# Minibinder variants against rhamnosyl O-methyltransferase

The target is rhamnosyl O-methyltransferase from Mycobacterium bovis.

Target sequence: EEYHKWYYGNLVWTKTTYMGINCWKSVSDMWNYQEILSELQPSLVIEFGTRYGGSAVYFANIMRQIGQPFKVLTVDNSHKALDPRARREPDVLFVESSSTDPAIAEQIQRLKNEYPGKIFAILDSDHSMNHVLAEMKLLRPLLSAGDYLVVEDSNINGHPVLPGFGPGPYEAIEAYEDEFPNDYKHDAERENKFGWTSAPNGFLIRN

Starting binder sequence: HTEYYPALMSMSKEQREALANELLILFVKGENALARSDGSDDPRDQAIEEDMRRAAEIVDDINELLQ

The two are predicted to dock like this:
């Protein structure tokens, strides 16, 4: 917990890059994600929250080395911050839209038909409870048994960082599970593996 | 560095930590607001970006003093 507060409070996460592209994430979580991808072998990686594109490039590079057919879908309201180097990535579909727009669900369904298999999804766009809950509900009919969902930034609002922030992703997970208590199994081994995460309660395996 | 430095130096460790927490909340709230933006050159978005940069700058200065 002390290292977590230091990492977050010193804005280290805003200074991390992947292949020179800004990638505002915990480095231990990124390592966890590549382990998950290797084990899950997904055909689709879905990211809500593109920002600079660093994580989308990361997912594409990892999946390319794994070697099965795949597509990365990354969704953001705006590509204003998107790094030109990320734009050139051929295996990423960059979509400018709200992550709660029903058209995104339709696009995901089309991609599922084109790339059948397991899905790895990660939510990282808006840190408000209501938005994250809406994203989880949009994905609910699209994710199947064995698919993987990561709800990032559940560490805010006192879990353990930024006490006083207000309801965020952690509370969204709680609200979702109150309504749909059997949809996910929590992957406690992954969550605890490195002693801290930006996604507490957020490593979820679809039942 | 700036005119706020004497105020920072007069604070206790606990006061600096509380201020840093509030500035980080402001930073992340600003990120949320920009995440909802369509990327237009809206003066409100530019004001949010400026507030975030200033908050991060002050947080960096607080962290140097806490070392």
């Amino acid at each position: 917990e002390e290292y977590h507060k230091w990492y977050y409070g010193n804005l280290v996460w805003t200074k991390t890059t992947y292949m020179g592209i800004n990638c505002w994430k915990s480095v231990s979580d990124m390592w966890n994600y590549q382990e998950i991808l290797s084990e899950l072998q997904p055909s689709l990686v879905i990211e809500f929250g593109t920002r600079y594109g660093g994580s989308a490039v990361y997912f594409a590079n990892i999946m390319r080395q794994i070697g099965q057919p795949f597509k990365v879908l990354t969704v953001d309201n705006s590509h204003k911050a998107l790094d030109p180097r990320a734009r050139r990535e051929p295996d990423v579909l960059f979509v400018e839209s709200s992550s709660t727009d029903p058209a995104i669900a339709e696009q995901i369904q089309r991609l599922k038909n084109e790339y059948p298999g397991k899905i790895f999804a990660i939510l990282d766009s808006d840190h408000s409870m209501n938005h994250v809950l809406a994203e989880m509900k949009l994905l609910r009919p699209l994710l199947s048994a064995g698919d993987y969902l990561v709800v990032e930034d559940s560490n805010i609002n006192g879990h353990p960082v930024l006490p006083g922030f207000g309801p965020g992703p952690y509370e969204a997970i709680e609200a979702y599970e109150d309504e749909f208590p059997n949809d996910y199994k929590h992957d406690a081994e992954r969550e605890n593996k490195f002693g801290w995460t930006s996604a507490p309660n957020g490593f979820l395996i679809r039942n | 560095h700036t005119e706020y430095y004497p105020a920072l130096m007069s604070m206790s460790k606990e006061q600096r930590e509380a201020l840093a927490n509030e500035l980080l909340i402001l930073f992340v709230k600003g990120e949320n607001a920009l995440a909802r933006s369509d990327g237009s050159d809206d003066p409100r978005d530019q004001a949010i970006e400026e507030d975030m940069r200033r908050a991060a700058e002050i947080v960096d200065d607080i962290n140097e003093l806490l070392q």

Every structure and every effect on binding described here is a computed prediction, not a measurement.

## Round 1: p.Asn32Asp

The binder substitution p.Asn32Asp ranks higher than the starting design and becomes the reference, the best design so far, on which new substitutions are made. Like asparagine, this helix 2 aspartate rests against target His127 and hydrogen-bonds to its backbone and side chain. It stops packing against target Asp126 and puts a like charge nearby, while binder Glu31 gains contact with target Trp13. Neighbouring negative charges usually repel, so the contacts do not readily explain the gain.

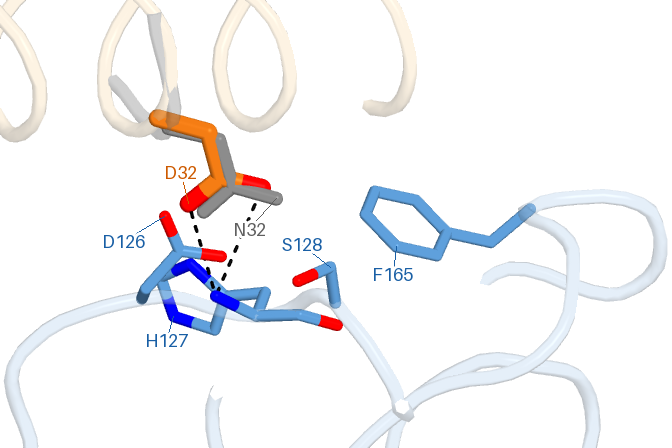
The site of p.Asn32Asp, with the old side chain in gray, the new one in orange, and target Asp126, His127, Ser128 and Phe165 in blue. Dashes in these pictures mark polar contacts in a single prediction; the text goes by what most predictions agree on, which may be fewer bonds.

## Round 2: p.Glu3Pro and p.Ser10Ala

Together, p.Glu3Pro and p.Ser10Ala rank about level with the reference, and neither is kept. Binder position 3, in a loop, and position 10, in helix 1, have no lasting contact with the target before or after.

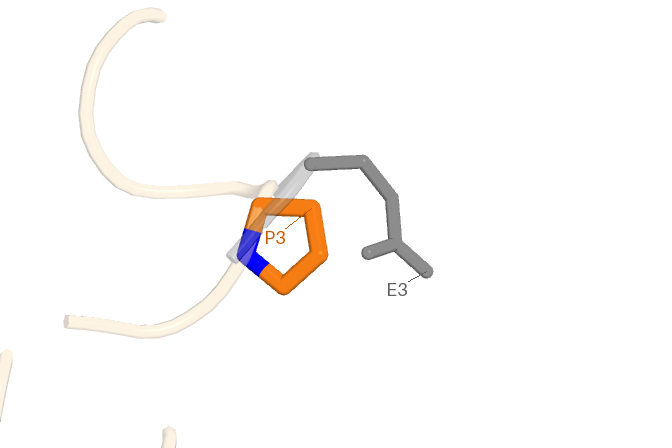
The site of p.Glu3Pro, with no target residue near enough to draw.

## Round 3: p.Glu3Pro

On its own, p.Glu3Pro leaves the ranking essentially unchanged, and the reference stays. Neither glutamate nor proline engages the target from this loop. Among other shifts, the salt bridge to target Lys80 passes from binder Asp41 to Asp42, which suggests that either aspartate can serve.

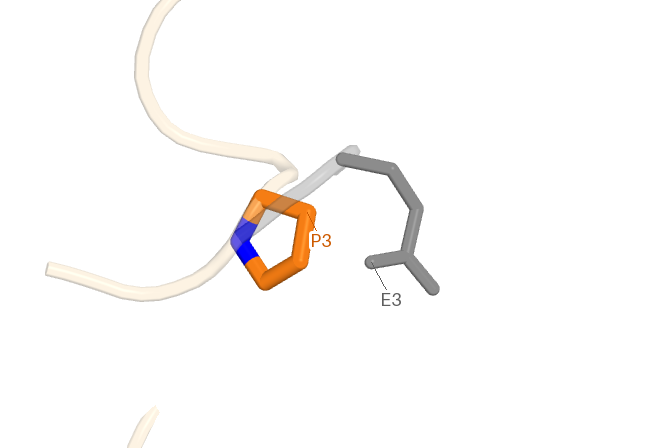
A close-up of p.Glu3Pro, with no target residue in drawing range.

## Round 4: p.Leu24Tyr

With p.Leu24Tyr, the design ranks slightly lower and is set aside. Leucine, in helix 2, lies against target Gly9, Leu11 and Leu162. Tyrosine keeps these contacts and adds hydrogen bonds to target Trp13 and the Tyr8 backbone. However, binder Val28 loses target Leu162, and binder Asn63 loses its hydrogen bond to target Asn10. The larger ring may fit only at some cost to the surrounding interface.

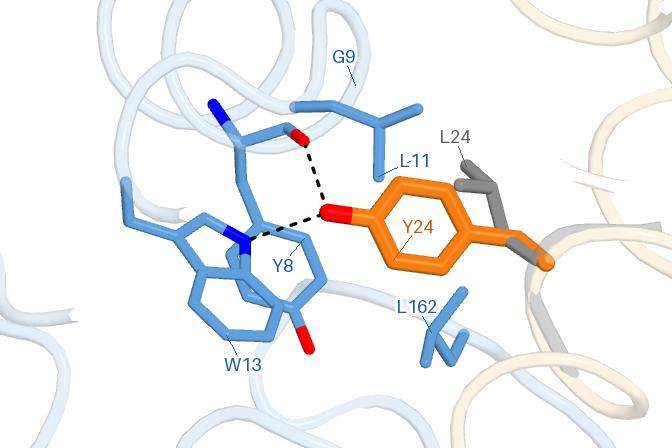
The p.Leu24Tyr substitution among target Tyr8, Gly9, Leu11, Trp13 and Leu162.

## Round 5: p.Pro43Glu and p.Val59Ile

The helix 3 pair p.Pro43Glu and p.Val59Ile ranks higher, and both enter the reference. Binder position 43 has no stable target contact in either form. Ile59 meets target Leu11 as valine does, with an extra carbon to offer that hydrophobic side chain. Target Lys80 trades its salt bridge with binder Asp41 for bridges with Asp42 and Asp45 and a hydrogen bond to the Gly39 backbone. Either region could account for the gain, and this round does not separate the substitutions.

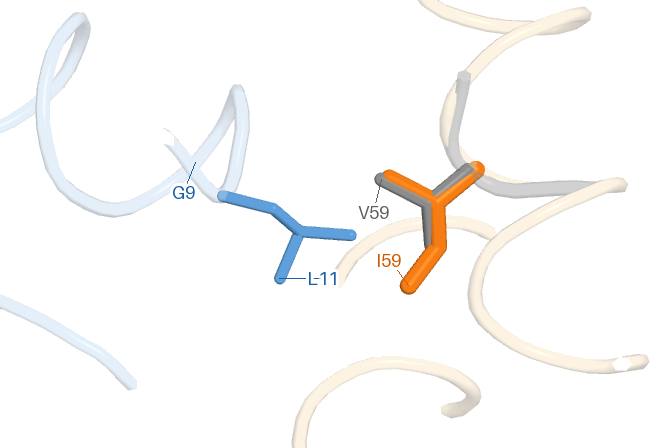
The p.Val59Ile substitution beside target Gly9 and Leu11.

## Round 6: p.Ala35Gln

The p.Ala35Gln variant ranks lower, so alanine stays. Both residues hydrogen-bond to target Asn77 through the helix 2 backbone. Glutamine also bonds to target Asp76 and touches Ser125, while binder Ile25 loses target Gly164. Confining a long polar side chain here may cost more than its new hydrogen bond returns.

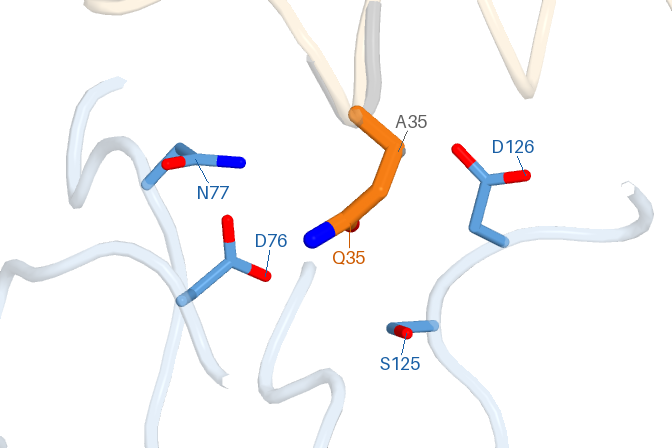
A view of p.Ala35Gln with target Asp76, Asn77, Ser125 and Asp126.

## Round 7: p.Gly39Leu

After p.Gly39Leu, the design ranks far lower, and the reference is retained. This loop glycine hydrogen-bonds through its backbone to target Lys80. With leucine, the binder cannot be placed reliably, so its new contacts are unknown. The loop may need a backbone shape that glycine allows, or may lack room for a large side chain.

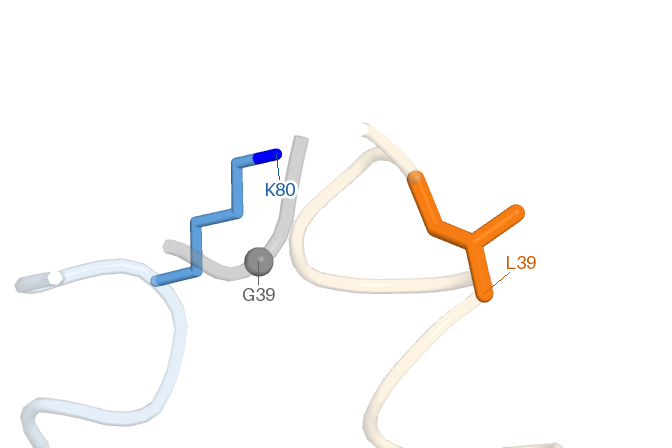
The site of p.Gly39Leu and target Lys80, with the old binder overlaid on the new pose.

## Round 8: p.Asp41Gly and p.Asp60Trp

Combining p.Asp41Gly with p.Asp60Trp lowers the rank, and both are dropped. Loop position 41 only grazes target Lys80 either way. In helix 3, Asp60 brushes target Asn10, Leu11 and Lys15, whereas tryptophan bonds to the Asn10 backbone and presses against Leu11 and Lys15. Meanwhile, binder Asn63 loses its hydrogen bond to target Asn10, and binder Ile25 loses target Gly164. Crowding by tryptophan or a looser loop could be responsible.

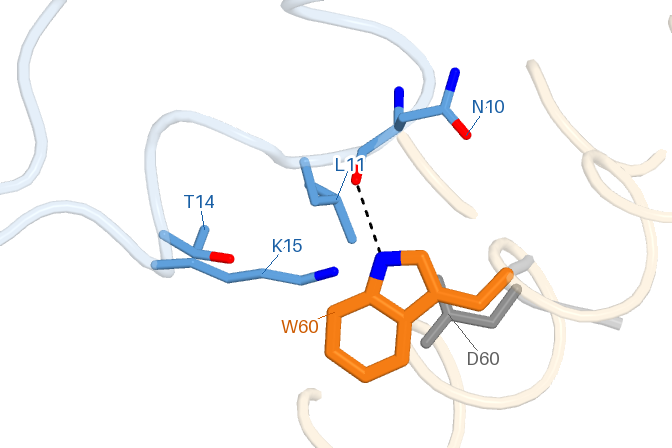
The p.Asp60Trp substitution near target Asn10, Leu11, Thr14 and Lys15.

## Round 9: p.Arg36His and p.Gly39Trp

A design carrying p.Arg36His and p.Gly39Trp ranks far lower and is discarded. In the reference, Arg36 of helix 2 forms a salt bridge with target Asp126, and the Gly39 backbone bonds to target Lys80. The variant's placement is too uncertain to read contacts from. Bulk at position 39 may be enough to explain the fall, as in round 7, so the effect of losing arginine remains unknown.

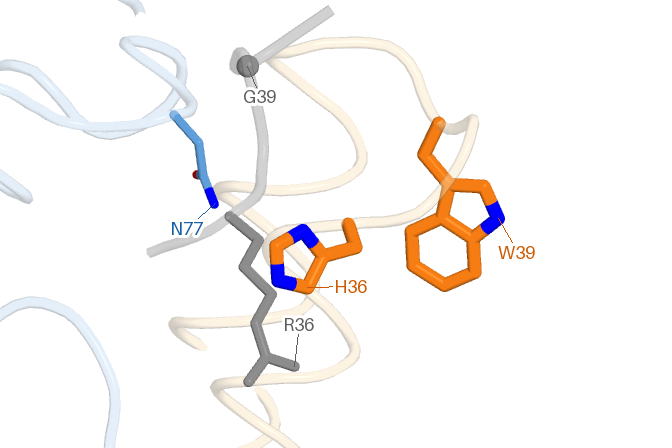
The p.Arg36His and p.Gly39Trp substitutions with target Asn77, the old binder superimposed on the new pose.

## Round 10: p.Glu43Pro and p.Asp51Leu

With p.Glu43Pro and p.Asp51Leu, the rank holds about steady and the reference is unchanged. Neither helix 3 position makes lasting target contact, before or after. The links to target Lys80 survive the return of proline, which hints that Ile59 matters more than Glu43 in round 5, although the change at position 51 prevents a clean comparison.

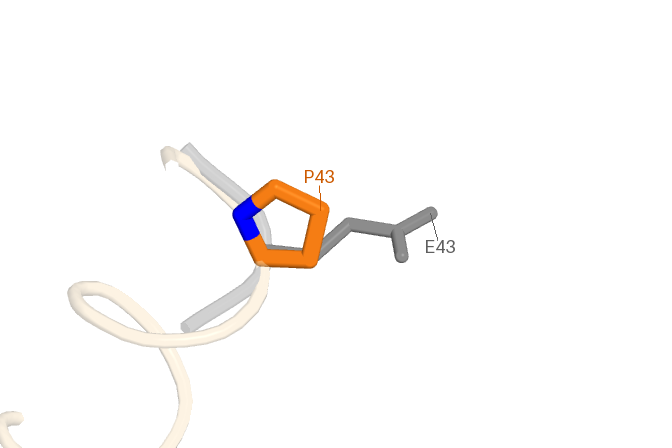
The site of p.Glu43Pro, with no target residue close enough to show.

## Round 11: p.Lys29Arg

The p.Lys29Arg variant ranks about the same as the reference and is not adopted. Lysine, in helix 2, lies against target Phe165 and hydrogen-bonds to its backbone. Arginine keeps the bond without the packing, so either long hydrogen-bond donor appears adequate.

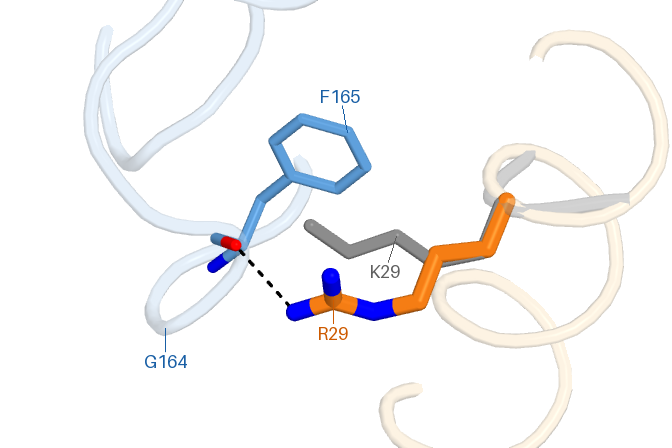
A close-up of p.Lys29Arg with target Gly164 and Phe165.

## Round 12: p.Lys13Arg

With p.Lys13Arg, the design ranks slightly higher and becomes the reference. This helix 2 position keeps its positive charge, and neither side chain holds a contact with the target. The contacts do not explain the small gain.

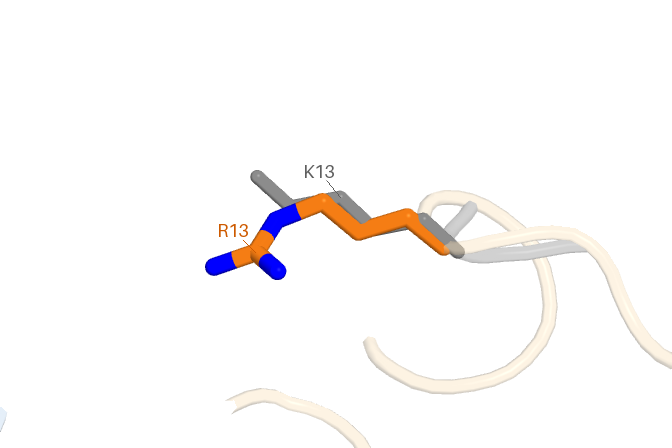
A view of p.Lys13Arg, too far from the target for any of its residues to appear.

## Round 13: p.Gln15Glu

Introducing p.Gln15Glu makes no clear difference to the rank, and glutamine stays. Neither the amide nor the acid engages the target from this part of helix 2. Binder Ile25 loses contact with target Leu162 at no evident cost.

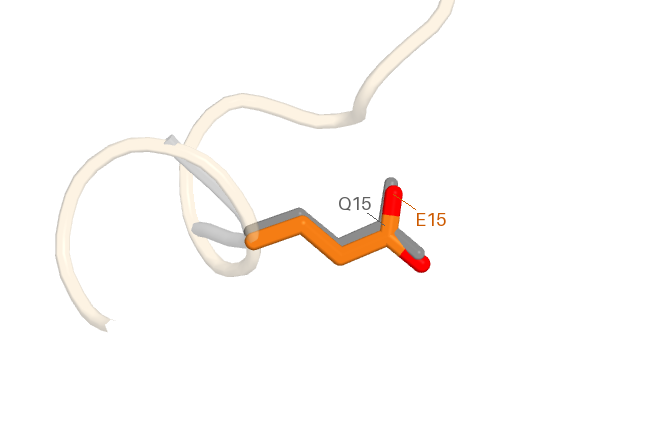
The site of p.Gln15Glu, with no target residue near enough to include.

## Round 14: p.Ala56Leu

The p.Ala56Leu substitution ranks lower and is not carried forward. Alanine, in helix 3, only skims target Leu11, while leucine packs against it. Elsewhere, binder Glu31 loses target Trp13 and Trp24, and binder Asn63 loses its hydrogen bond to target Asn10. The added bulk may act as a wedge that shifts the helices.

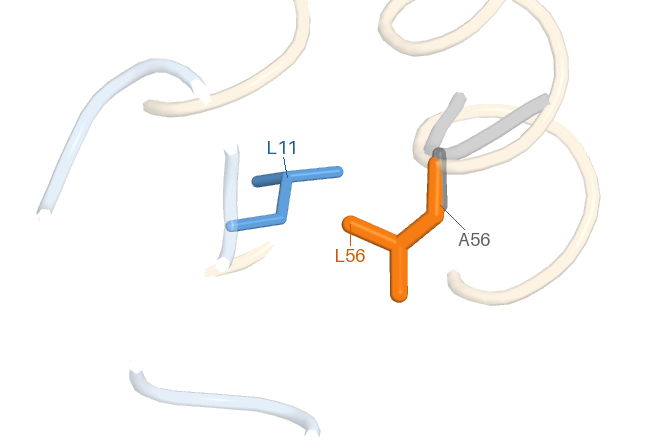
The p.Ala56Leu substitution next to target Leu11.

## Round 15: p.Asn63Ser

With p.Asn63Ser, the binder ranks lower, so the reference keeps asparagine. From helix 3, asparagine rests on target Asn10 and hydrogen-bonds to both that residue and the Gly9 backbone. Serine retains only the bond to Asn10 and is probably too short to span both partners.

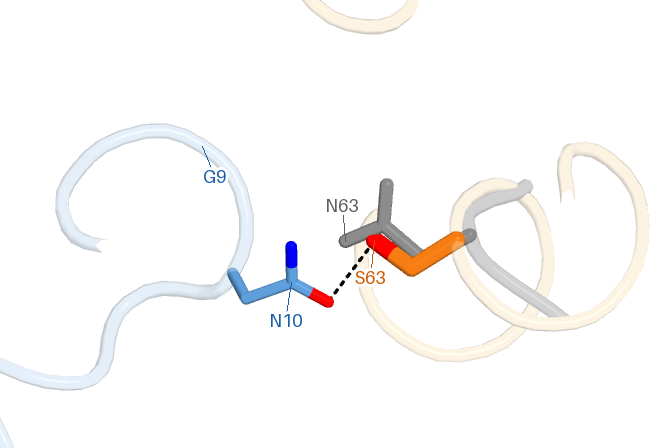
A view of p.Asn63Ser with target Gly9 and Asn10.

## Round 16: p.Gln15Glu and p.Arg54Gln

Paired, p.Gln15Glu and p.Arg54Gln rank roughly even with the reference, which stands. These positions, in helices 2 and 3, lack stable target contacts in both designs, and the more negative net charge appears to be tolerated.

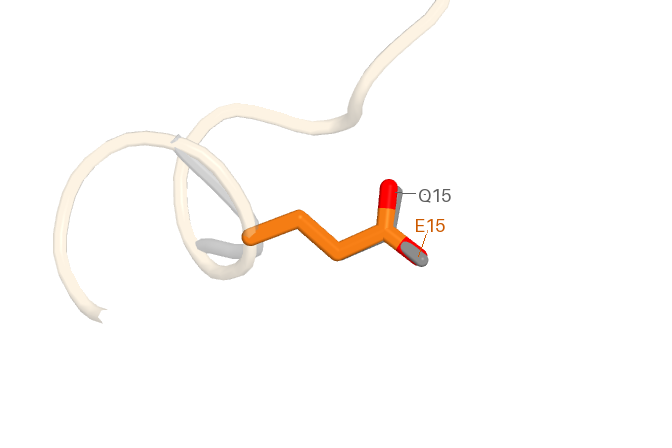
A close-up of p.Gln15Glu, with no target residue within drawing distance.

## Round 17: p.Asp32His

The p.Asp32His variant ranks far lower, and aspartate is kept. Histidine removes the like-charge pairing with target Asp126 and instead packs against and hydrogen-bonds to it, but gives up aspartate's contacts with target His127. Binder Phe27, Glu31 and Ile59 also lose target Trp24, Trp13 and Leu11, respectively. Since asparagine and aspartate both hold His127, that anchor seems to matter more than relieving the repulsion.

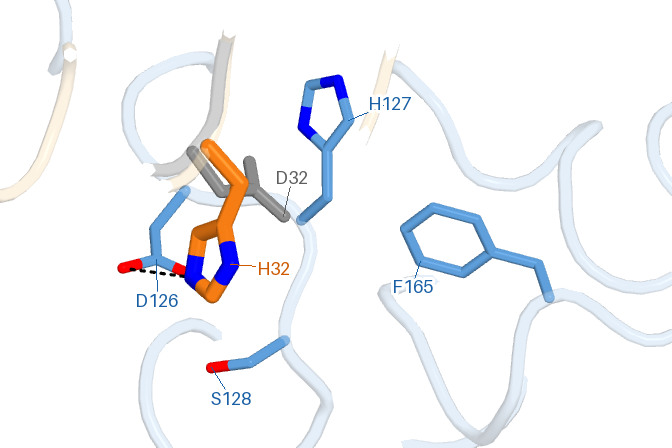
The p.Asp32His substitution among target Asp126, His127, Ser128 and Phe165.

## The highest-ranked design

The reference from round 12 is the best overall, carrying p.Lys13Arg, p.Asn32Asp, p.Pro43Glu and p.Val59Ile. It ranks far higher than the start, and its interface is predicted with confidence.

Final binder sequence: HTEYYPALMSMSREQREALANELLILFVKGEDALARSDGSDDERDQAIEEDMRRAAEIIDDINELLQ

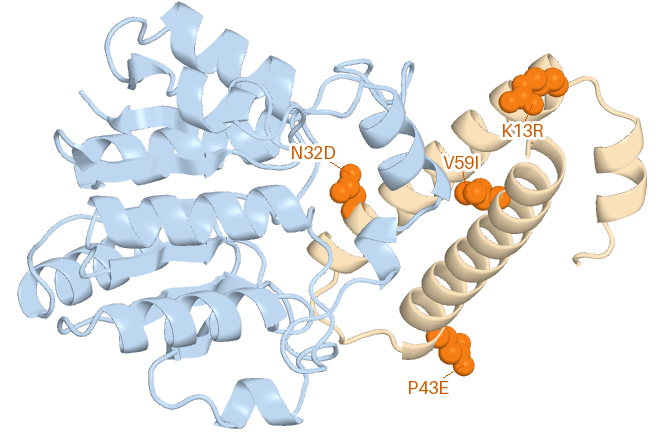
The whole complex, with the target in pale blue, the binder in pale orange, and side chains that differ from the start as orange spheres.

## What the target wants from a binder

The predictions favor a hydrophobic face on helix 2, where binder Leu24, Ile25, Phe27 and Val28 cover a target surface that includes Leu11, Trp13, Trp24, Leu162 and Phe165. Polar contacts surround it. Binder position 32 does best with a compact side chain that hydrogen-bonds to target His127, with aspartate leading those tried. Binder Glu31 and Arg36 pair with target Arg51 and Asp126, while binder Asn21 and a lysine or arginine at position 29 bond to the target backbone at Pro163 and Phe165.

Beyond helix 2, the favored arrangement has binder Gly39, Asp42 and Asp45 around target Lys80, hydrophobic Ile59 against target Leu11, and Asn63 spanning target Gly9 and Asn10.

The predictions most strongly disfavor bulk at binder position 39 and histidine at 32. They also count against larger side chains at 35 and 56, a shorter one at 63 and, mildly, tyrosine at 24. New local contacts often come with losses elsewhere, so each substitution is best judged across the whole interface.